# A minibinder on the surface of a CheY-like receiver domain

The surface this binder covers lies on the receiver domain of a bacterial response regulator. One side is a helix with a largely hydrophobic face, and the other is a loop leading into a second helix, where nonpolar and acidic side chains alternate. The structures and binding outcomes described here are all computed, and none is measured.

Target sequence: MTLVLYVDDDAMSLKLLEKTSLLLGYEVLICPSPKRSIALACEKQPNVIVVDMNMHEMDGVTLIRALRNQADTRHIPVLVLSATETAVGQPSSMAAGANGYLSKPVDFDELSQAIDRVLAMQK

Starting binder, 65 residues: MSERIKELKEEIEFILDKLEKIAKERKNPRYERMLKKFREIFKDEDEEFLEAFKNYLEELLEKAQ

In silico complex, binder last:
Amino acid sequence: MTLVLYVDDDAMSLKLLEKTSLLLGYEVLICPSPKRSIALACEKQPNVIVVDMNMHEMDGVTLIRALRNQADTRHIPVLVLSATETAVGQPSSMAAGANGYLSKPVDFDELSQAIDRVLAMQK
Amino acid sequence: MSERIKELKEEIEFILDKLEKIAKERKNPRYERMLKKFREIFKDEDEEFLEAFKNYLEELLEKAQ
């Protein structure tokens, strides 16, 4: 069973992602705090982390860099969700160490496919 | 059940019907099965979640068309 960690400071977005991802057959962790998500990822070792790009406390690029700078989390695939168009937002996200980028609105099928893709790349 | 919640559920059902038709036309059974499961996640939710869920489904429908 795949464990997905969602990091997004919007409570309703987290609730929607959680409910839809449970229906897709994932185990789900949600975290509204990017700063706390680093420790949570170290502790729980999710198979993939899905990060919202635009968060109040810390933006997604900064979080990705922090995850890559920790020995316990640097290997975990990271997907970015962003309202910014892919051609504009993807380059900086990938440069920070993201493994994939999805522009909002994120179709549940696109999300599932992206998760499967980054997990397959790890093998 | 408030009149708004009843209205939102009817709107959600209508959007789900349209999305299921599109998924069937495109021969995407995984997507179709997921949409059927969606009918179950909103039954016991409050107005705030139903608004967000409806908006999400509307975005999916717009993207599909």
């Amino acid at each position: 069973m795949t464990l997905v960690l969602y990091v997004d400071d919007d409570a309703m977005s987290l609730k929607l992602l959680e409910k839809t991802s449970l229906l897709l057959g994932y185990e789900v962790l949600i975290c509204p705090s990017p700063k706390r998500s680093i420790a949570l990822a170290c502790e729980k070792q999710p198979n993939v982390i899905v990060v919202d790009m635009n968060m109040h406390e810390m933006d997604g690029v900064t979080l990705i860099r922090a995850l890559r700078n920790q020995a316990d989390t640097r290997h975990i695939p990271v997907l970015v969700l962003s309202a910014t168009e892919t051609a504009v937002g993807q380059p900086s996200s990938m440069a920070a160490g993201a493994n994939g980028y999805l522009s909002k609105p994120v179709d549940f099928d696109e999300l599932s496919q992206a998760i499967d893709r980054v997990l397959a790349m790890q093998k | 059940m408030s009149e708004r919640i009843k209205e939102l559920k009817e709107e959600i059902e209508f959007i789900l019907d349209k999305l299921e038709k599109i998924a069937k036309e495109r021969k995407n059974p995984r997507y179709e099965r997921m949409l059927k499961k969606f009918r179950e996640i909103f039954k016991d939710e409050d107005e705030e979640f139903l608004e967000a869920f409806k908006n999400y489904l509307e975005e999916l429908l717009e993207k599909a068309q």

On the target, the first helix presents M12, L16, T20, L23 and L24, bordered by K15 and K19. The other side runs from P105 through F108 to S112 and includes the acidic D107, D109 and E110. The binder lays its helices 2 and 3 across both. Each trial makes replacements in the running best, the highest-ranked binder up to that point.

## The hydrophobic face

The first trial makes F38R and F49Y, and the variant is predicted to associate far less readily than the starting design, which remains the running best. The binder's F38 rests on the target's T20, L23 and F108, whereas arginine finds no lasting partner. Y49 keeps K15, L16 and K19 but leaves M12. A charge on this nonpolar patch is a plausible cost, though the tyrosine may contribute.

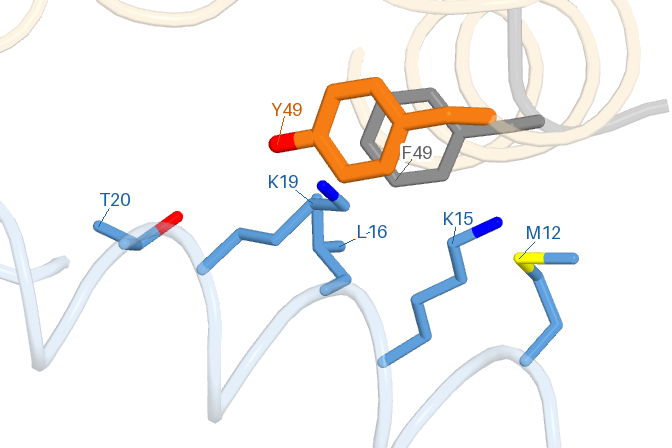
F49Y beside the target's M12, K15, L16 and K19, with the old side chain gray, the new one orange and target residues blue, as in all close-ups. Throughout, dashed lines are the polar contacts of just the one model drawn; the text goes by what most predictions agree on, which may be fewer bonds.

Introducing F38L and I41V is expected to leave binding about the same, and the pair is not kept. L38 still touches the target's L23 and F108 but no longer T20, while V41 meets K19 and L23 just as isoleucine does. Both positions appear to tolerate a smaller hydrophobic side chain.

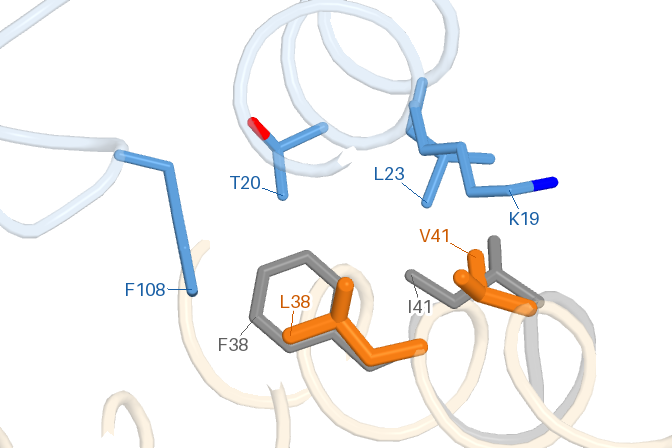
F38L and I41V with the target's K19, T20, L23 and F108.

Next come D17N and A52H, and against the running best the prediction is stronger binding. The binder's position 17, in helix 1, has no steady target contact in either form. H52 reaches the target's L16 as well as the M12 that alanine touches, and the binder's F42 also settles on L16. Fuller coverage of this face may explain the gain, although an indirect effect of N17 cannot be excluded. Both replacements are carried forward.

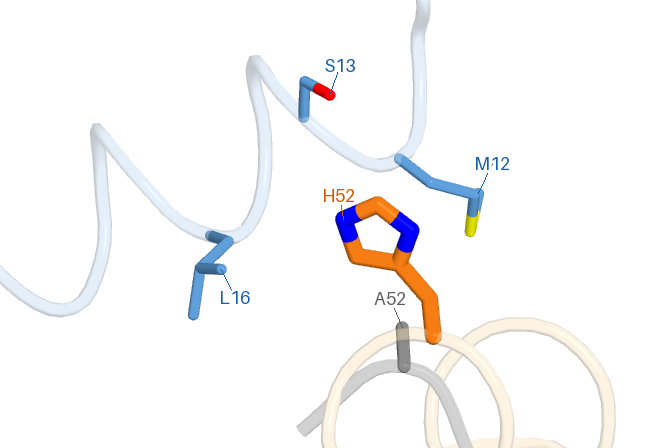
A52H with the target's M12, S13 and L16.

With M34L and I41V, the binder is predicted to associate more readily, and this variant becomes the running best. L34 retains the target's L23 and L24 and exchanges F108 for T20, while V41 preserves its contacts. The binder's Y56 gains packing against P105 and V106, and its Y31 leaves D107 and F108. Branched leucine may fit the helical face better than flexible methionine, but it is not tested alone.

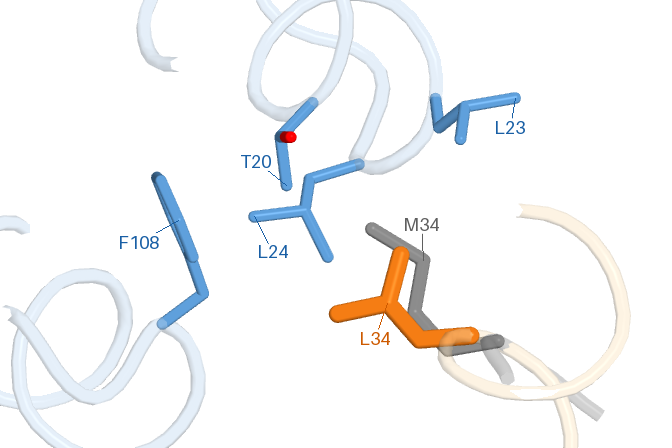
M34L with the target's T20, L23, L24 and F108.

## The P105 loop and its neighbours

Introducing V41W and K63N is expected to lower binding sharply, so neither is retained. The binder's K63 hydrogen-bonds to the backbone of the target's P105 and forms a salt bridge with E110. Short, neutral asparagine only grazes P105. W41 still meets K19 and L23, but the neighbouring F42 loses L16 and K19. Both the missing charge and crowding by tryptophan could be responsible.

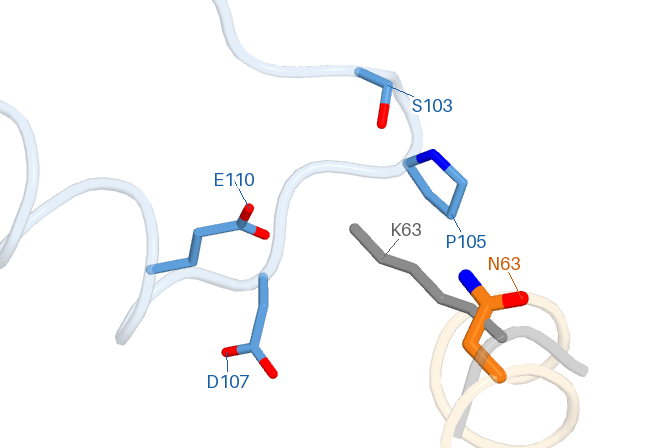
K63N with the target's S103, P105, D107 and E110.

For F49L and Y56L, modelled binding is far weaker than that of the running best, which stands. Y56 lies against the target's L16, P105, V106 and F108 and hydrogen-bonds to the V106 backbone. Leucine keeps much of the packing but has no hydroxyl, and it loses V106 altogether. L49 retains its partners and adds K19, while the binder's E45 loses its salt bridge to K15. The lost polar anchors offer a likely explanation.

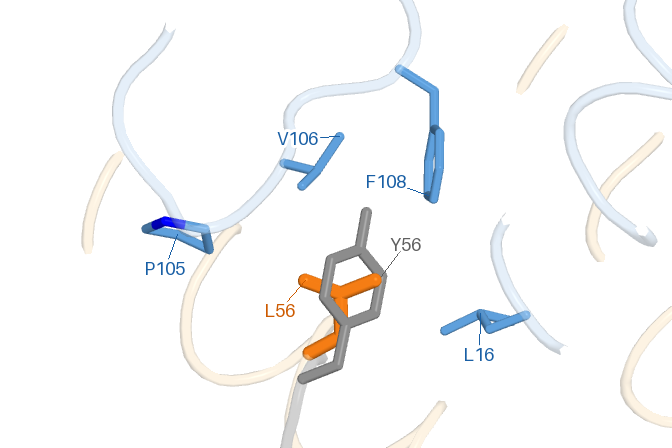
Y56L with the target's L16, P105, V106 and F108.

The variant carrying Y31I and A64V is predicted to associate more readily, and it takes over as the running best. I31 packs against the target's D109, as tyrosine does by this stage, and V64 just brushes D107. The binder's K63 gains a hydrogen bond to S103, while Y56 leaves F108. These small shifts do not clearly account for the improvement.

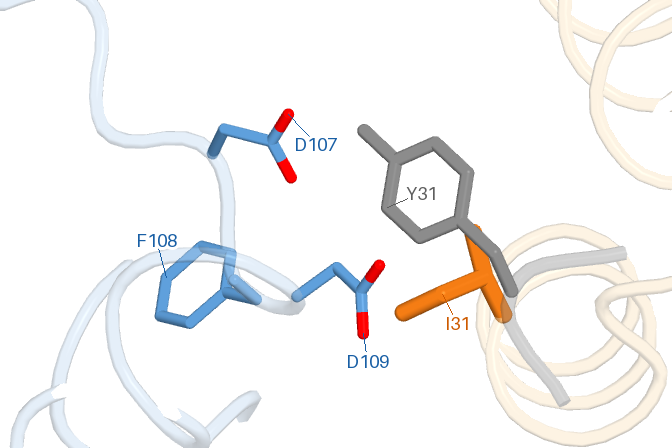
Y31I with the target's D107, F108 and D109.

Introducing I31H and F49K is expected to lower binding greatly, and both are discarded. Beforehand, I31 sits on the target's D109, and F49 on M12 and K15. The variant has no reliably modelled placement, so its contacts cannot be read. Lysine beside K15 might be repelled as well as removing an aromatic surface, but this is conjecture.

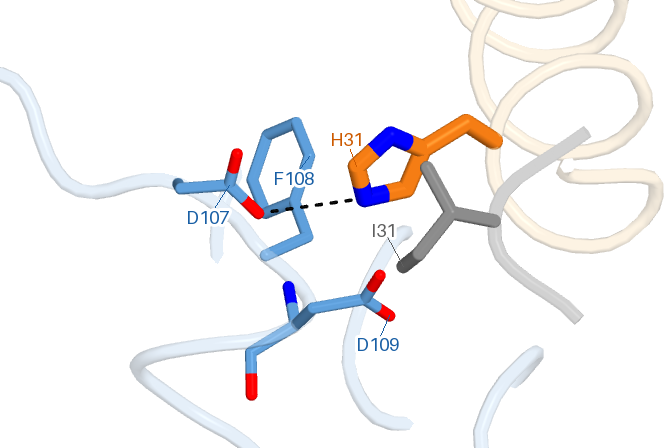
I31H with the target's D107, F108 and D109.

## The charged rim

For R33F and E45D against the running best, the prediction is far weaker binding, and the pair is dropped. E45, in the loop between binder helices 2 and 3, forms salt bridges with the target's K15 and K19. Aspartate has the same charge but is one carbon shorter, and it holds neither, which suggests that reach matters. F33 only skims L23, where arginine has no steady contact.

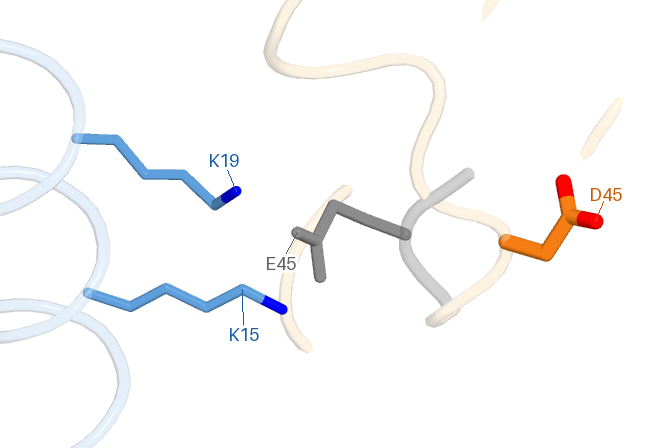
E45D with the target's K15 and K19.

A binder with E59L and K63F is predicted to associate far less readily and is set aside. Both new side chains pack on the target's P105, as the old ones do. Phenylalanine, however, cannot supply lysine's hydrogen bonds to S103 and the P105 backbone, or its salt bridge to E110. Nonpolar contact seems a poor substitute at this edge.

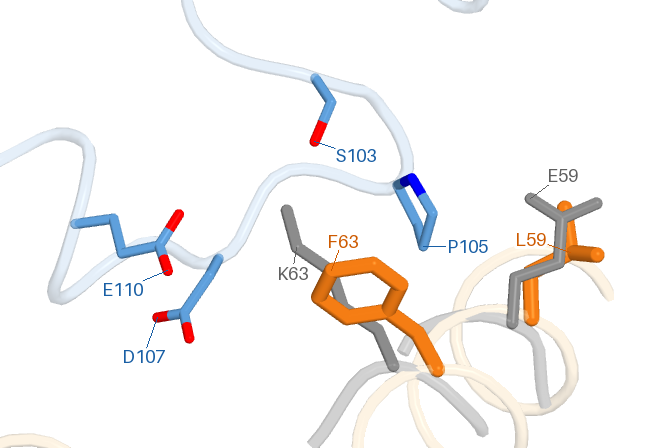
E59L and K63F with the target's S103, P105, D107 and E110.

Introducing I31S and F42H is expected to lower binding, leaving the running best unchanged. S31 trades packing on the target's D109 for a hydrogen bond, and the binder's R30 gains a salt bridge there. H42 gives up the contacts that phenylalanine makes with L16 and K19, and L34 and V41 both lose L23. The new polar bonds apparently fail to repay the lost hydrophobic packing.

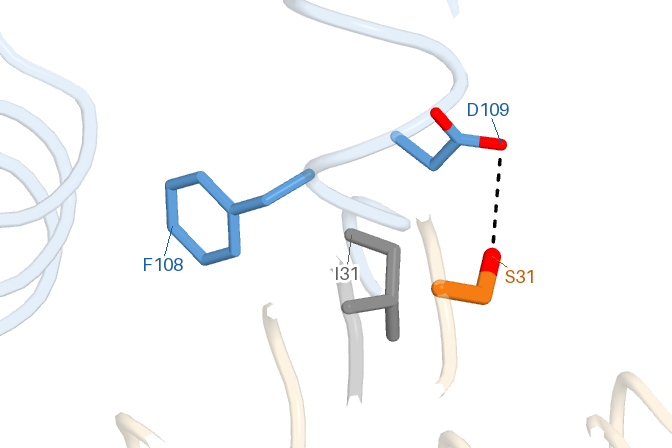
I31S with the target's F108 and D109.

With N28R and K63R, computed binding is roughly equivalent to that of the running best, and neither is adopted. In a binder loop, R28 replaces a hydrogen bond to the target's D109 with salt bridges to D107 and D109. R63 keeps the P105 backbone bond and the E110 salt bridge but loses S103. Arginine seems able to stand in for lysine, though a gain at one position could mask a loss at the other.

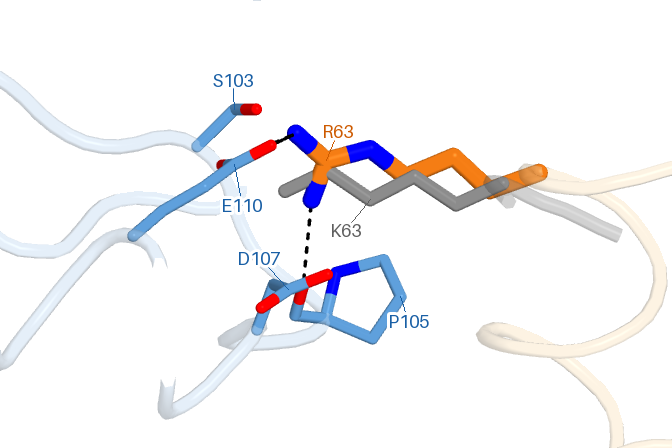
K63R with the target's S103, P105, D107 and E110.

The R30I and E45Q variant is predicted to associate less readily and is not carried forward. R30 hydrogen-bonds to the backbone of the target's L24, a residue that isoleucine scarcely reaches. Q45 keeps glutamate's length and hydrogen-bonds to K15, but without a charge it forms neither salt bridge. Together with the aspartate variant, this suggests that position 45 benefits from both length and charge, although each trial includes another replacement.

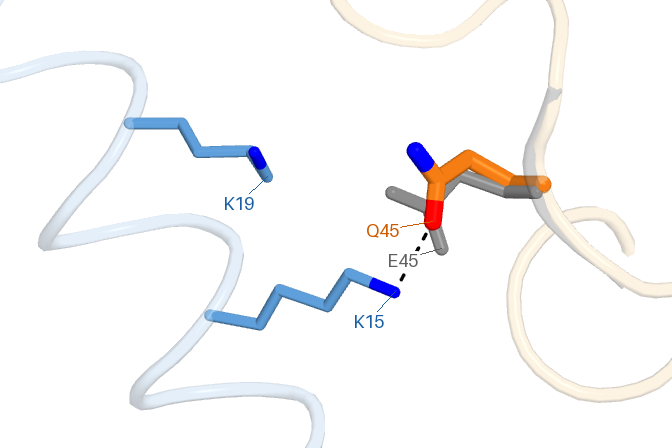
E45Q with the target's K15 and K19.

## Packing around L16 and T20

Introducing F53K and Y56F is expected to lower binding substantially, so the running best is retained. K53 abandons the target's L16, which phenylalanine covers, and the binder's F42 loses it too. F56 packs on L16, P105 and F108 but, like leucine earlier, cannot hydrogen-bond to V106. Either the uncovering of L16 or the missing hydroxyl could drive the decline.

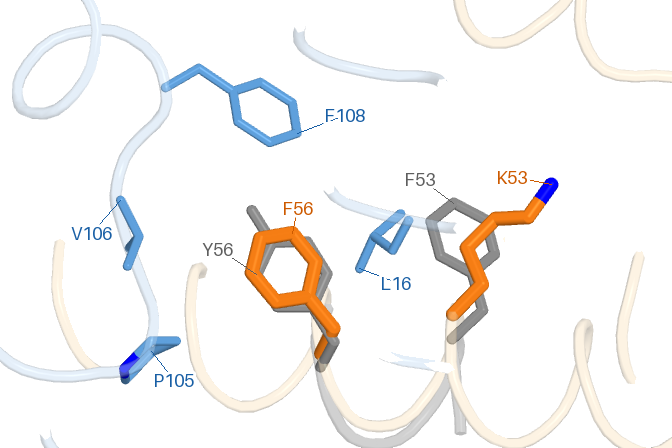
F53K and Y56F with the target's L16, P105, V106 and F108.

For L34T and F53W, the comparison with the running best predicts far weaker binding, and both are rejected. The smaller, more polar T34 leaves the target's T20, L23 and L24 and touches only F108, while W53 makes only glancing contact with L16. The binder's I31 and L35 also gain F108, which does not appear to compensate for these losses on the helical face.

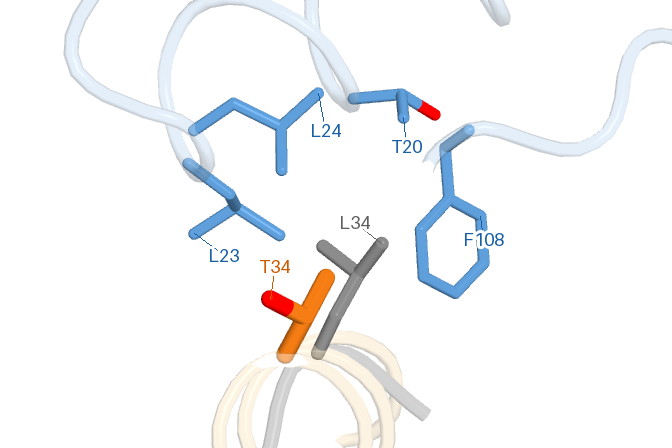
L34T with the target's T20, L23, L24 and F108.

The variant with H52L and F53W is predicted to associate far less readily and is not kept. H52, which now lies against the target's M12 and S13, gives way to a leucine touching M12 and L16. W53 does pack on L16 here, but the binder's F42 loses L16 and K19, and V41 loses K19. Tryptophan may be too bulky for its neighbours, a reading consistent with both F53W trials though isolated by neither.

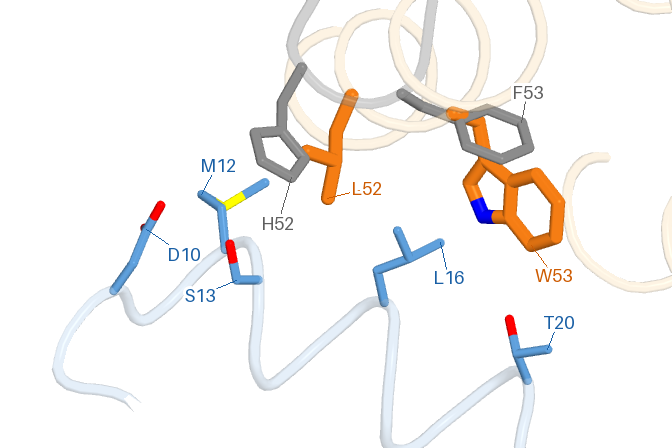
H52L and F53W with the target's D10, M12, S13, L16 and T20.

## The interface as a whole

The best design overall is the one produced in the seventh trial, carrying D17N, Y31I, M34L, I41V, A52H and A64V. Its interface is modelled with confidence, and it is predicted to bind far better than the start.

Final binder: MSERIKELKEEIEFILNKLEKIAKERKNPRIERLLKKFREVFKDEDEEFLEHFKNYLEELLEKVQ

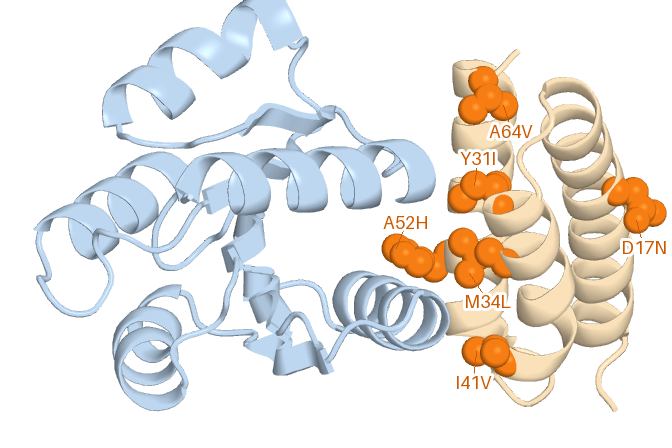
The whole final complex, with the target pale blue, the binder pale orange and the side chains that differ from the start as orange spheres.

Because every trial pairs its replacements, preferences at single positions remain inferences. The predictions favor close hydrophobic coverage of the target's helix from M12 to L24, using leucine at binder position 34, phenylalanine or leucine at 38, a modest aliphatic residue at 41, and phenylalanine at 42, 49 and 53. Histidine at 52 and isoleucine at 31 suit the margins. Contact with the target's F108 appears dispensable, since the final design has no steady partner for it.

Around this core, the predictions favor polar groups with enough reach: glutamate at binder position 45 for the target's K15 and K19, tyrosine at 56 for the V106 backbone, and lysine or arginine at 63 for P105 and E110. They disfavor positive charges at 38, 49 and 53, small polar residues in place of L34, tryptophan at 41 or 53, and replacements that remove the charge or hydrogen bonding of those polar anchors.